Q: The target is a serine-threonine/tyrosine-protein kinase catalytic domain-containing protein from Pentapetalae.

Target sequence: MTDVYSYGIVLIETFTKKKPTSDIFDGEFTMRRWVFESFPNTITQIVDIDLVNRVEENVQAKESFFKSIMGLALECTEELPEERPNMKDVLIRLKKIRNEYFKSIS

Starting nanobody: QVQLVESGGGLVRTGGSLRLSCAASGSSSSYFYTKWYRQAPGLQREWIATITFDGGVTYASSVEGRFTGSRENEETVYLYLNNLEPEDTAVYYCEVLESRTLPRYWGQGTQVTVSS

A model of the two together, with the target as the first chain:
């Protein structure tokens, strides 16, 4: 079972196509810091271009979706473990994010 | 400068309810997190909930099921305290994180007192 922190890193990697081992990250400039500094207004600038461009969908709906996903990833990667959601809560949040997205494009 | 005002505290009996609010104003209203903490006399400040910009809420286990957080808008969040017990007596604070490196902004807190 993947812990919540690792899942948060996977979410970031999935949507940015950058690995935590990427050369742009060092001891002070971490993947989490990179996402946090882009949040919320420039979040689409770090999302992989193929994900941003691949769809006929509403631009606002896509931006809201990416913001919600990255916001959840930032919660999962909180420095203090007790402030992170558990995996049950993460799954509930993902379903809500998915449902809000589909509602906004219908 | 961000200004934080917590309100809604008071004296209630065991089993009672209160609604706390956190209003943030300042140069930026696009905050990622609003977090609720509480501090009882002689104890460390305890994190109790995080409310994200999109209204998602994560709770500490000590309050899950009894407290409910919600976001009204970019500047205002609520914390509903239900089924209060004497051990919930504390000063409740909100914290807003404005940017990555932050200053973290704290209000003066609102006192919640639960009598038996």
């Amino acid at each position: 079972m993947t812990d919540v922190y690792s899942y948060g890193i996977v979410l970031i990697e999935t949507f940015t196509k950058k690995k935590p081992t990427s050369d742009i990250f060092d001891g002070e400039f971490t993947m989490r810091r990179w996402v946090f500094e882009s949040f919320p207004n420039t979040i689409t600038q770090i999302v992989d271009i193929d994900l941003v461009n691949r769809v006929e969908e509403n631009v606002q709906a896509k931006e809201s979706f990416f913001k919600s996903i990255m916001g959840l990833a930032l919660e999962c990667t909180e420095e203090l473990p007790e402030e992170r959601p558990n995996m049950k809560d993460v799954l509930i949040r993902l379903k809500k994010i998915r449902n809000e997205y589909f509602k906004s494009i219908s | 400068q961000v200004q934080l005002v917590e309100s809604g505290g008071g004296l209630v009996r065991t089993g009672g309810s209160l609604r706390l609010s956190c209003a943030a104003s300042g140069s930026s209203s696009s905050y990622f997190y609003t977090k609720w903490y509480r501090q009882a006399p002689g104890l460390q400040r305890e994190w109790i909930a995080t409310i994200t910009f999109d209204g998602g809420v994560t709770y500490a286990s000590s309050v899950e099921g009894r407290f409910t957080g919600s976001r009204e808008n970019e500047e205002t969040v609520y914390l509903y305290l239900n089924n209060l017990e004497p051990e919930d007596t504390a000063v409740y604070y909100c914290e807003v994180l404005e940017s990555r490196t932050l200053p973290r902004y704290w209000g003066q807190g609102t006192q919640v007192t639960v009598s038996s």

A: The structures and outcomes discussed here are computed by a structural model, plausible but unconfirmed by measurement.

Q: Numbering each chain sequentially, what do the binder swaps Y33F, T52H and P103R do together? Y33 in CDR1 hydrogen-bonds to target E78, T52 in CDR2 rests against target E75, and P103 in CDR3 has no steady partner.

A: The modelled interface deteriorates, and the starting design remains the incumbent. The variant has no reliable placement on the target, so no single swap can be blamed.

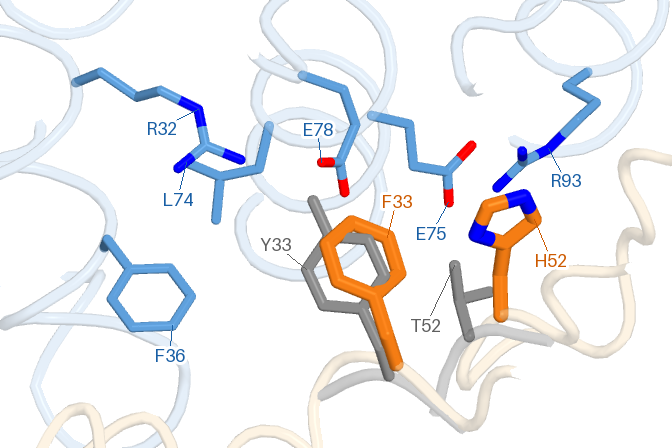
Y33F and T52H near target L74, E75 and E78, with old side chains in gray, new ones in orange and target residues in blue. Dashes in these pictures mark polar contacts in a single prediction; some don't hold up in repeat predictions, and the text doesn't count them.

Q: What about K35R with D54S? K35 in CDR1 forms salt bridges with target E78 and E83, and D54 in CDR2 hydrogen-bonds to target S68.

A: The calculation disfavors the pair and finds no dependable pose. Arginine keeps the charge but may fit poorly between the glutamates, or serine may be too short to reach S68.

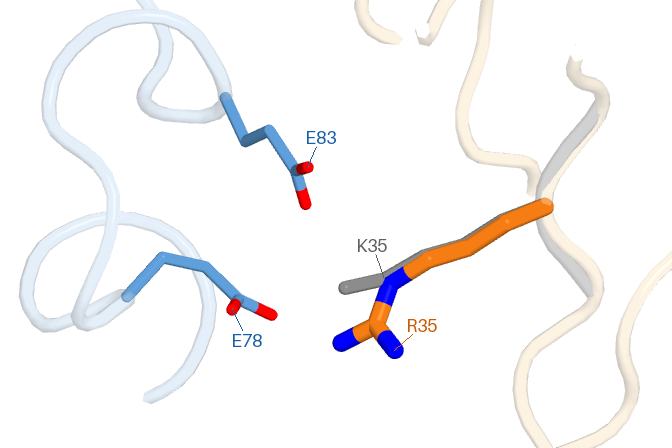
K35R beside target E78 and E83, with the variant laid onto the earlier design's pose.

Q: And Y33R alone, replacing the tyrosine that hydrogen-bonds to target E78?

A: This swap is disfavored, and the binder's position becomes uncertain. Arginine could in principle pair with a glutamate, so the result suggests that complementary charge is not enough at this spot.

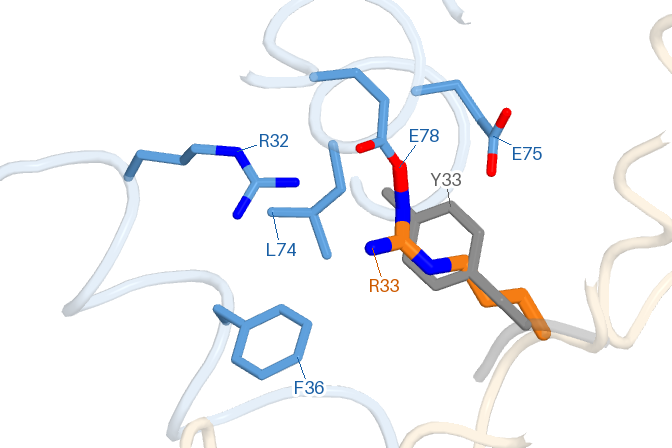
Y33R with target F36, L74, E75 and E78.

Q: Suppose K35R comes with F53L and L102D. K35 pairs with target E78 and E83, F53 in CDR2 lies against target F39 and K67, and L102 in CDR3 against target F36.

A: The modelled interface deteriorates, with no convincing pose. K35R is shared with an earlier disfavored variant, but shrinking an aromatic side chain or placing a carboxylate beside F36 could also be responsible.

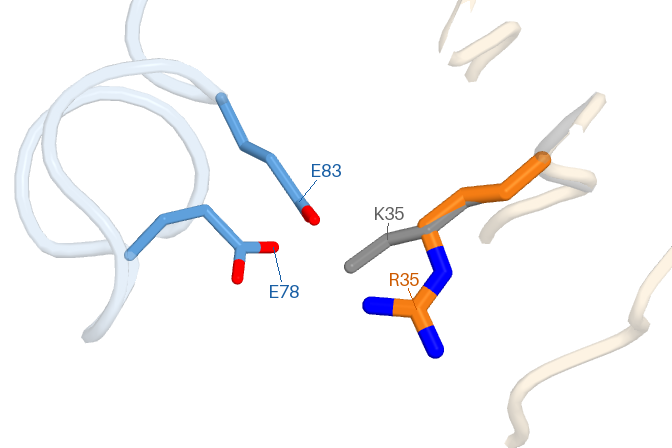
K35R near target E78 and E83, the variant superposed on the earlier design's pose.

Q: How does T101E fare? This CDR3 threonine makes no lasting contact with the target.

A: The outcome is essentially unchanged, and the swap is not kept. The glutamate finds no partner either. Binder Y33 gains packing on target E75 and a hydrogen bond to its backbone, without evident benefit.

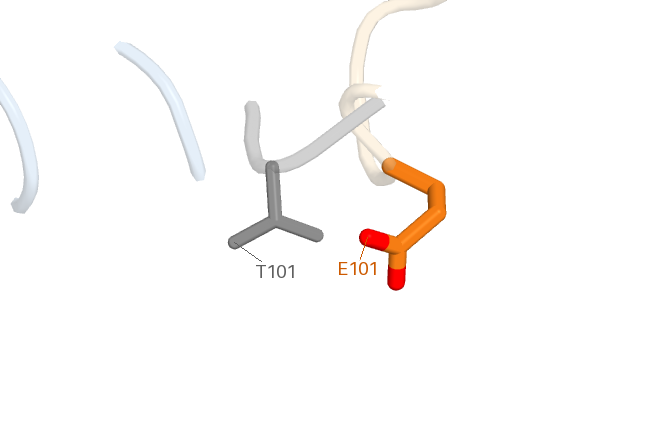
T101E, with the old binder laid onto the new pose and no target residue close enough to draw.

Q: What happens with Y33F by itself, removing the hydroxyl from the residue that bonds to target E78?

A: The modelled interface improves greatly, and this variant becomes the incumbent. F33 gives up the hydrogen bond and packs against target L74 and E75. The site probably suits a nonpolar ring better than a hydroxyl that must shed water to fit. The earlier trouble with Y33F therefore seems to come from its companions, T52H or P103R.

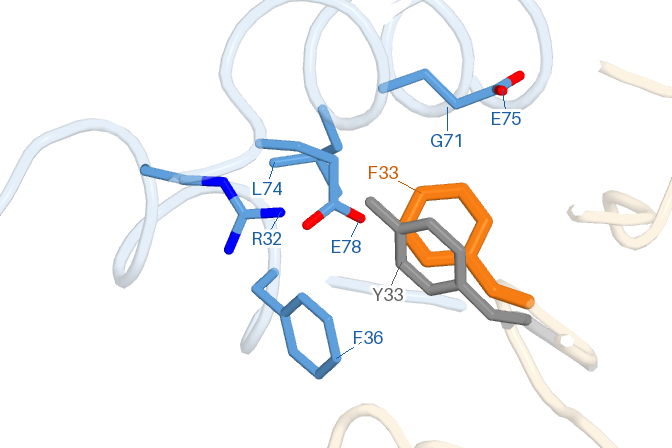
Y33F among target G71, L74, E75 and E78.

Q: With F33 in place, what of S30R and T50N? S30 in CDR1 sits against target F39 and P40, while T50 in CDR2 only grazes target E75.

A: The calculation strongly disfavors them, and no trustworthy pose emerges. A long arginine may crowd the F39 and P40 loop, or asparagine may sit badly beside E75; the two effects cannot be separated.

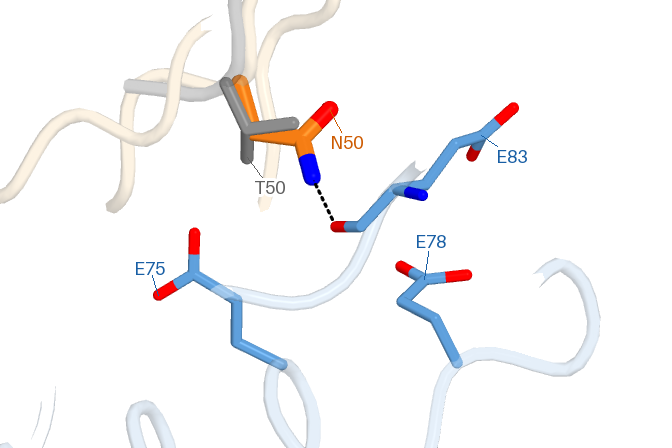
T50N near target E75, E78 and E83.

Q: Take F32V with T52N. F32 in CDR1 packs against target F36, F39, M70, G71 and L74, and T52 against target E75.

A: The pair is favored and carried forward. V32 keeps only F36 and F39, and binder S30 slips off target P40. N52 packs on target G71 and E75, hydrogen-bonding to the G71 backbone and to E75. These bonds may outweigh the lost packing, or the smaller valine may ease the fit.

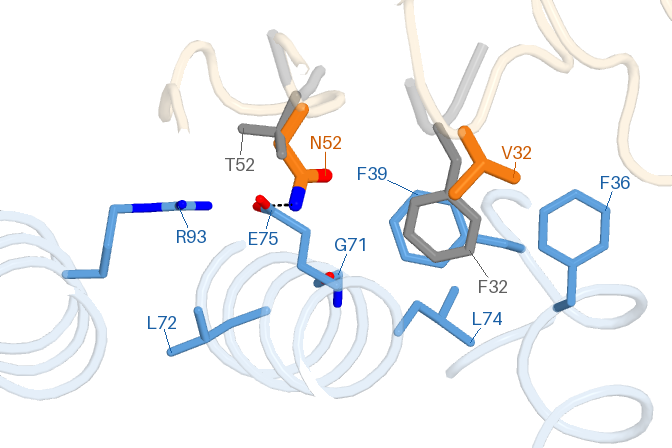
F32V and T52N with target F36, F39, G71, L74 and E75.

Q: What does T58N do? T58 in CDR2 hydrogen-bonds to target E75 and R93 and leans on target P85.

A: The modelled interface deteriorates, so threonine stays. N58 still touches P85, but trades both hydrogen bonds for one to the backbone of target E83. That exchange, including the lost link to E75, is the likely cost.

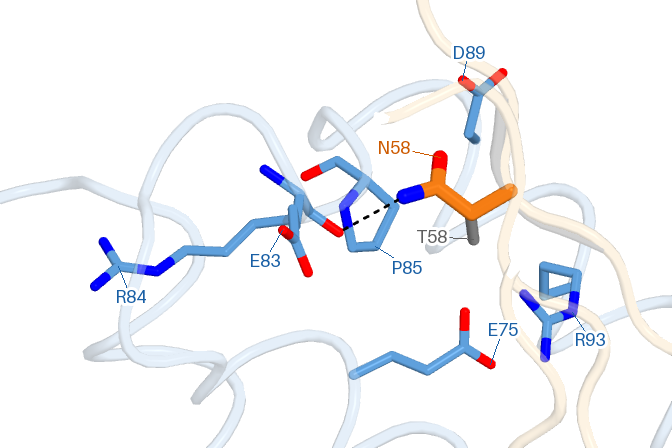
T58N with target E75, E83, P85 and R93.

Q: Consider V32G, T58H and L102H. V32 touches target F36 and F39, T58 engages target E75, R93 and P85, and L102 by now has no steady contact.

A: The calculation favors this variant, which takes over as incumbent. H58 loses R93, but hydrogen-bonds to both E75 and the target's E83 backbone while packing on E75 and P85. G32 only brushes target F39 and P40, and H102 brushes target R33.

Elsewhere, binder F33 gains target F39 and G71, and binder S30 bonds to target N41, while binder N52 loses its G71 contacts and its packing on E75. Histidine may help by holding E75 where N58 does not, and glycine may make room for F33, but neither swap is isolated.

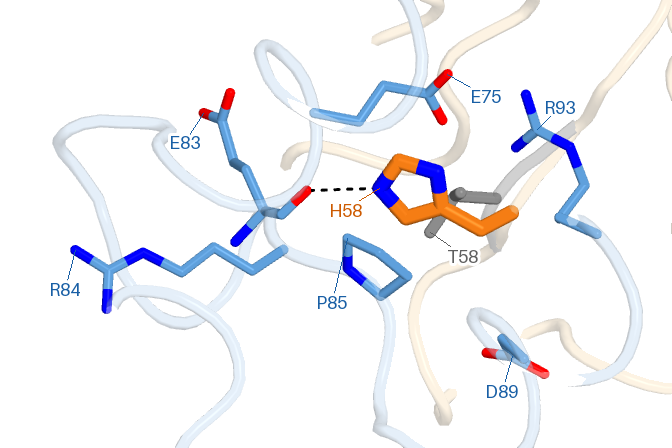
T58H with target E75, E83, R84 and P85.

Q: How do F33M, D54Y and G56N fare? F33 nestles among target F36, F39, G71, L74 and E75. D54 bonds to target S68 and forms a salt bridge with target R93, which G56 in CDR2 just reaches.

A: The modelled interface deteriorates sharply, leaving no credible pose. Losing the ring at 33, losing the charge at 54 and adding bulk at 54 and 56 are all possible causes.

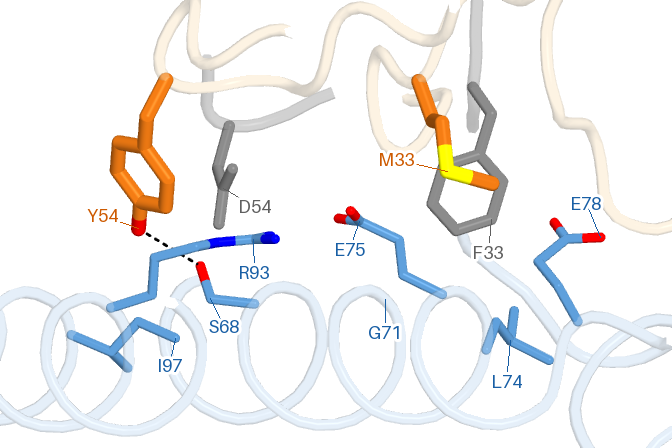
F33M and D54Y with target S68, G71, L74, E75 and R93.

Q: And F33L, H58T and H102L? F33 has those same neighbors, H58 engages target E75, E83 and P85, and H102 lightly touches target R33.

A: The calculation rates this about level with the incumbent, which stays. L33 only skims target F39, E75 and E78, L102 has no steady partner, and binder Y37 loses a hydrogen bond to target E83. However, T58 bonds to target E75 and R93, binder N52 regains target G71, and binder T50 packs on E75. These CDR2 contacts may compensate, so a ring at 33 is apparently not indispensable.

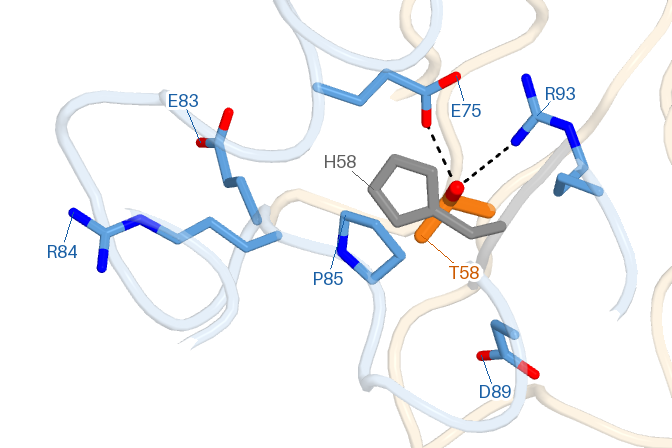
H58T with target E75, E83, P85 and R93.

Q: What comes of Y31V, L97M and P103E? Y31 in CDR1 and P103 have no steady contacts, and L97 in CDR3 barely reaches target F36.

A: The modelled interface improves, and all three are kept. M97 now packs on F36, as does binder H102. V31 grazes target P40, E103 finds no partner, and binder S30 loses its bond to target N41. Better coverage of F36, helped by methionine's longer, flexible side chain, is a plausible reason, though the credit belongs to the set.

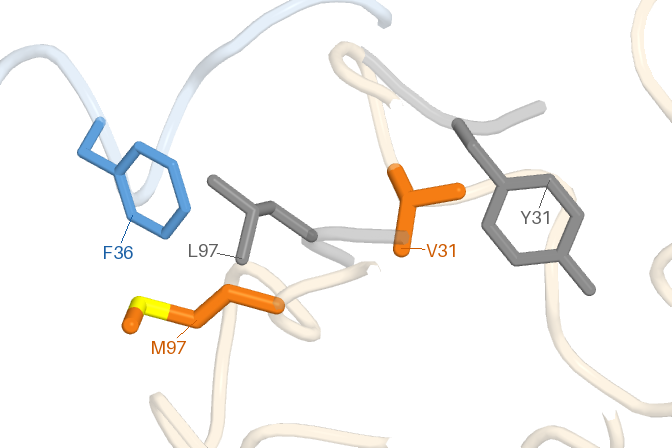
L97M and Y31V, with target F36.

Q: What about S99N, where the CDR3 serine lies against target F36?

A: The calculation shows no real preference, so serine remains. N99 keeps F36 and adds hydrogen bonds to the backbone of target E37 and F39. The contacts do not explain why this brings no gain.

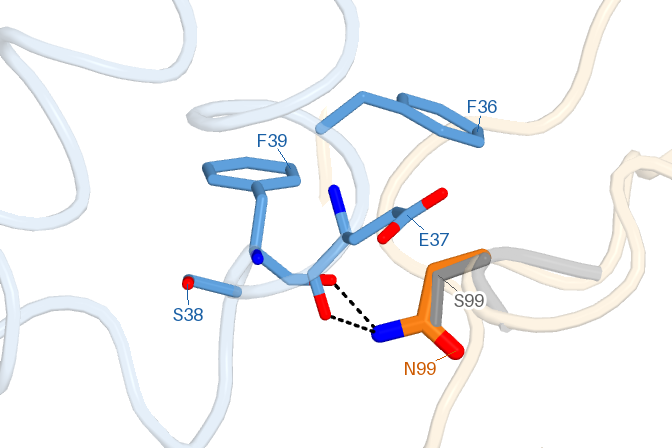
S99N with target F36, E37 and F39.

Q: And S29H? This CDR1 serine makes only glancing contact with target N41.

A: The modelled interface holds about steady, and the incumbent is retained. H29 has no consistent contact, which suggests that this peripheral position contributes little.

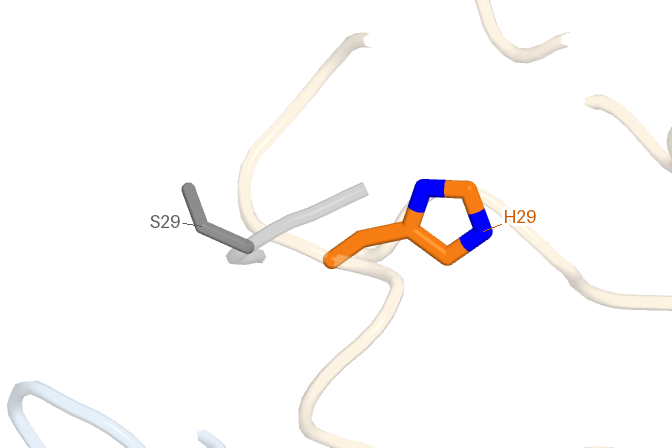
S29H, with the old binder laid onto the new pose and no target residue near enough to show.

Q: How about F33Y, D54G and G56A? F33 packs on target F39, G71, L74 and E75, D54 bonds to target S68, and G56 grazes target R93.

A: The variant is heavily disfavored and cannot be placed with confidence. That fits the earlier preference for phenylalanine over tyrosine, but removing the D54 side chain or adding a methyl group at 56 may also contribute.

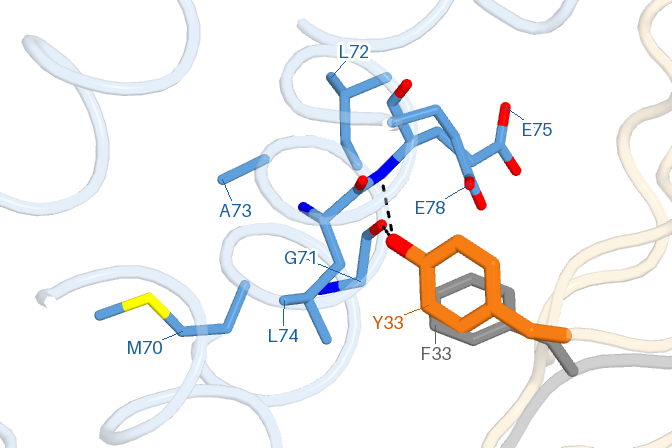
F33Y with target G71, L74, E75 and E78.

Q: Which design comes out best overall?

A: The one carrying Y31V, F32G, Y33F, T52N, T58H, L97M, L102H and P103E. The calculation favors it by a wide margin over the start and predicts its interface with confidence.

Final sequence: QVQLVESGGGLVRTGGSLRLSCAASGSSSSVGFTKWYRQAPGLQREWIATINFDGGVHYASSVEGRFTGSRENEETVYLYLNNLEPEDTAVYYCEVMESRTHERYWGQGTQVTVSS

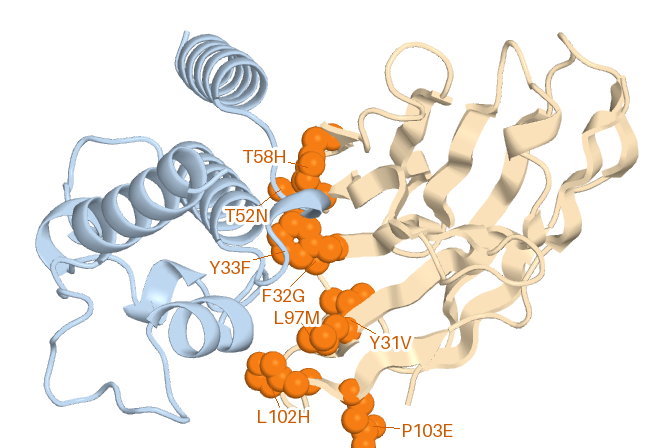
The whole final complex, with the target pale blue, the binder pale orange and side chains that differ from the start as orange spheres.

Q: What does this target want from a binder?

A: The predictions favor a nonpolar side chain at binder position 33, against target F39, G71, L74 and E75. Phenylalanine there is the clearest single gain, with leucine tolerated in one combination. Target E75 suits hydrogen-bonding partners, here binder N52 and H58, with threonine also workable at 58. Binder M97, S99 and H102 cover target F36, and position 32 can be small.

The favored designs also keep binder K35 between target E78 and E83, framework Y37 and W47 against E83, F53 against target F39 and K67, and D54 bonded to target S68. Framework E64 remains near the like-charged target D89, with unknown effect.

The predictions argue against tyrosine or arginine at binder position 33 and asparagine at 58. K35R and replacements of F53, D54 or G56 deserve caution, as do S30R, T50N, T52H, L102D and P103R, though all appear only alongside other swaps. Extra hydrogen bonds alone, as with S99N, do not guarantee a better modelled interface.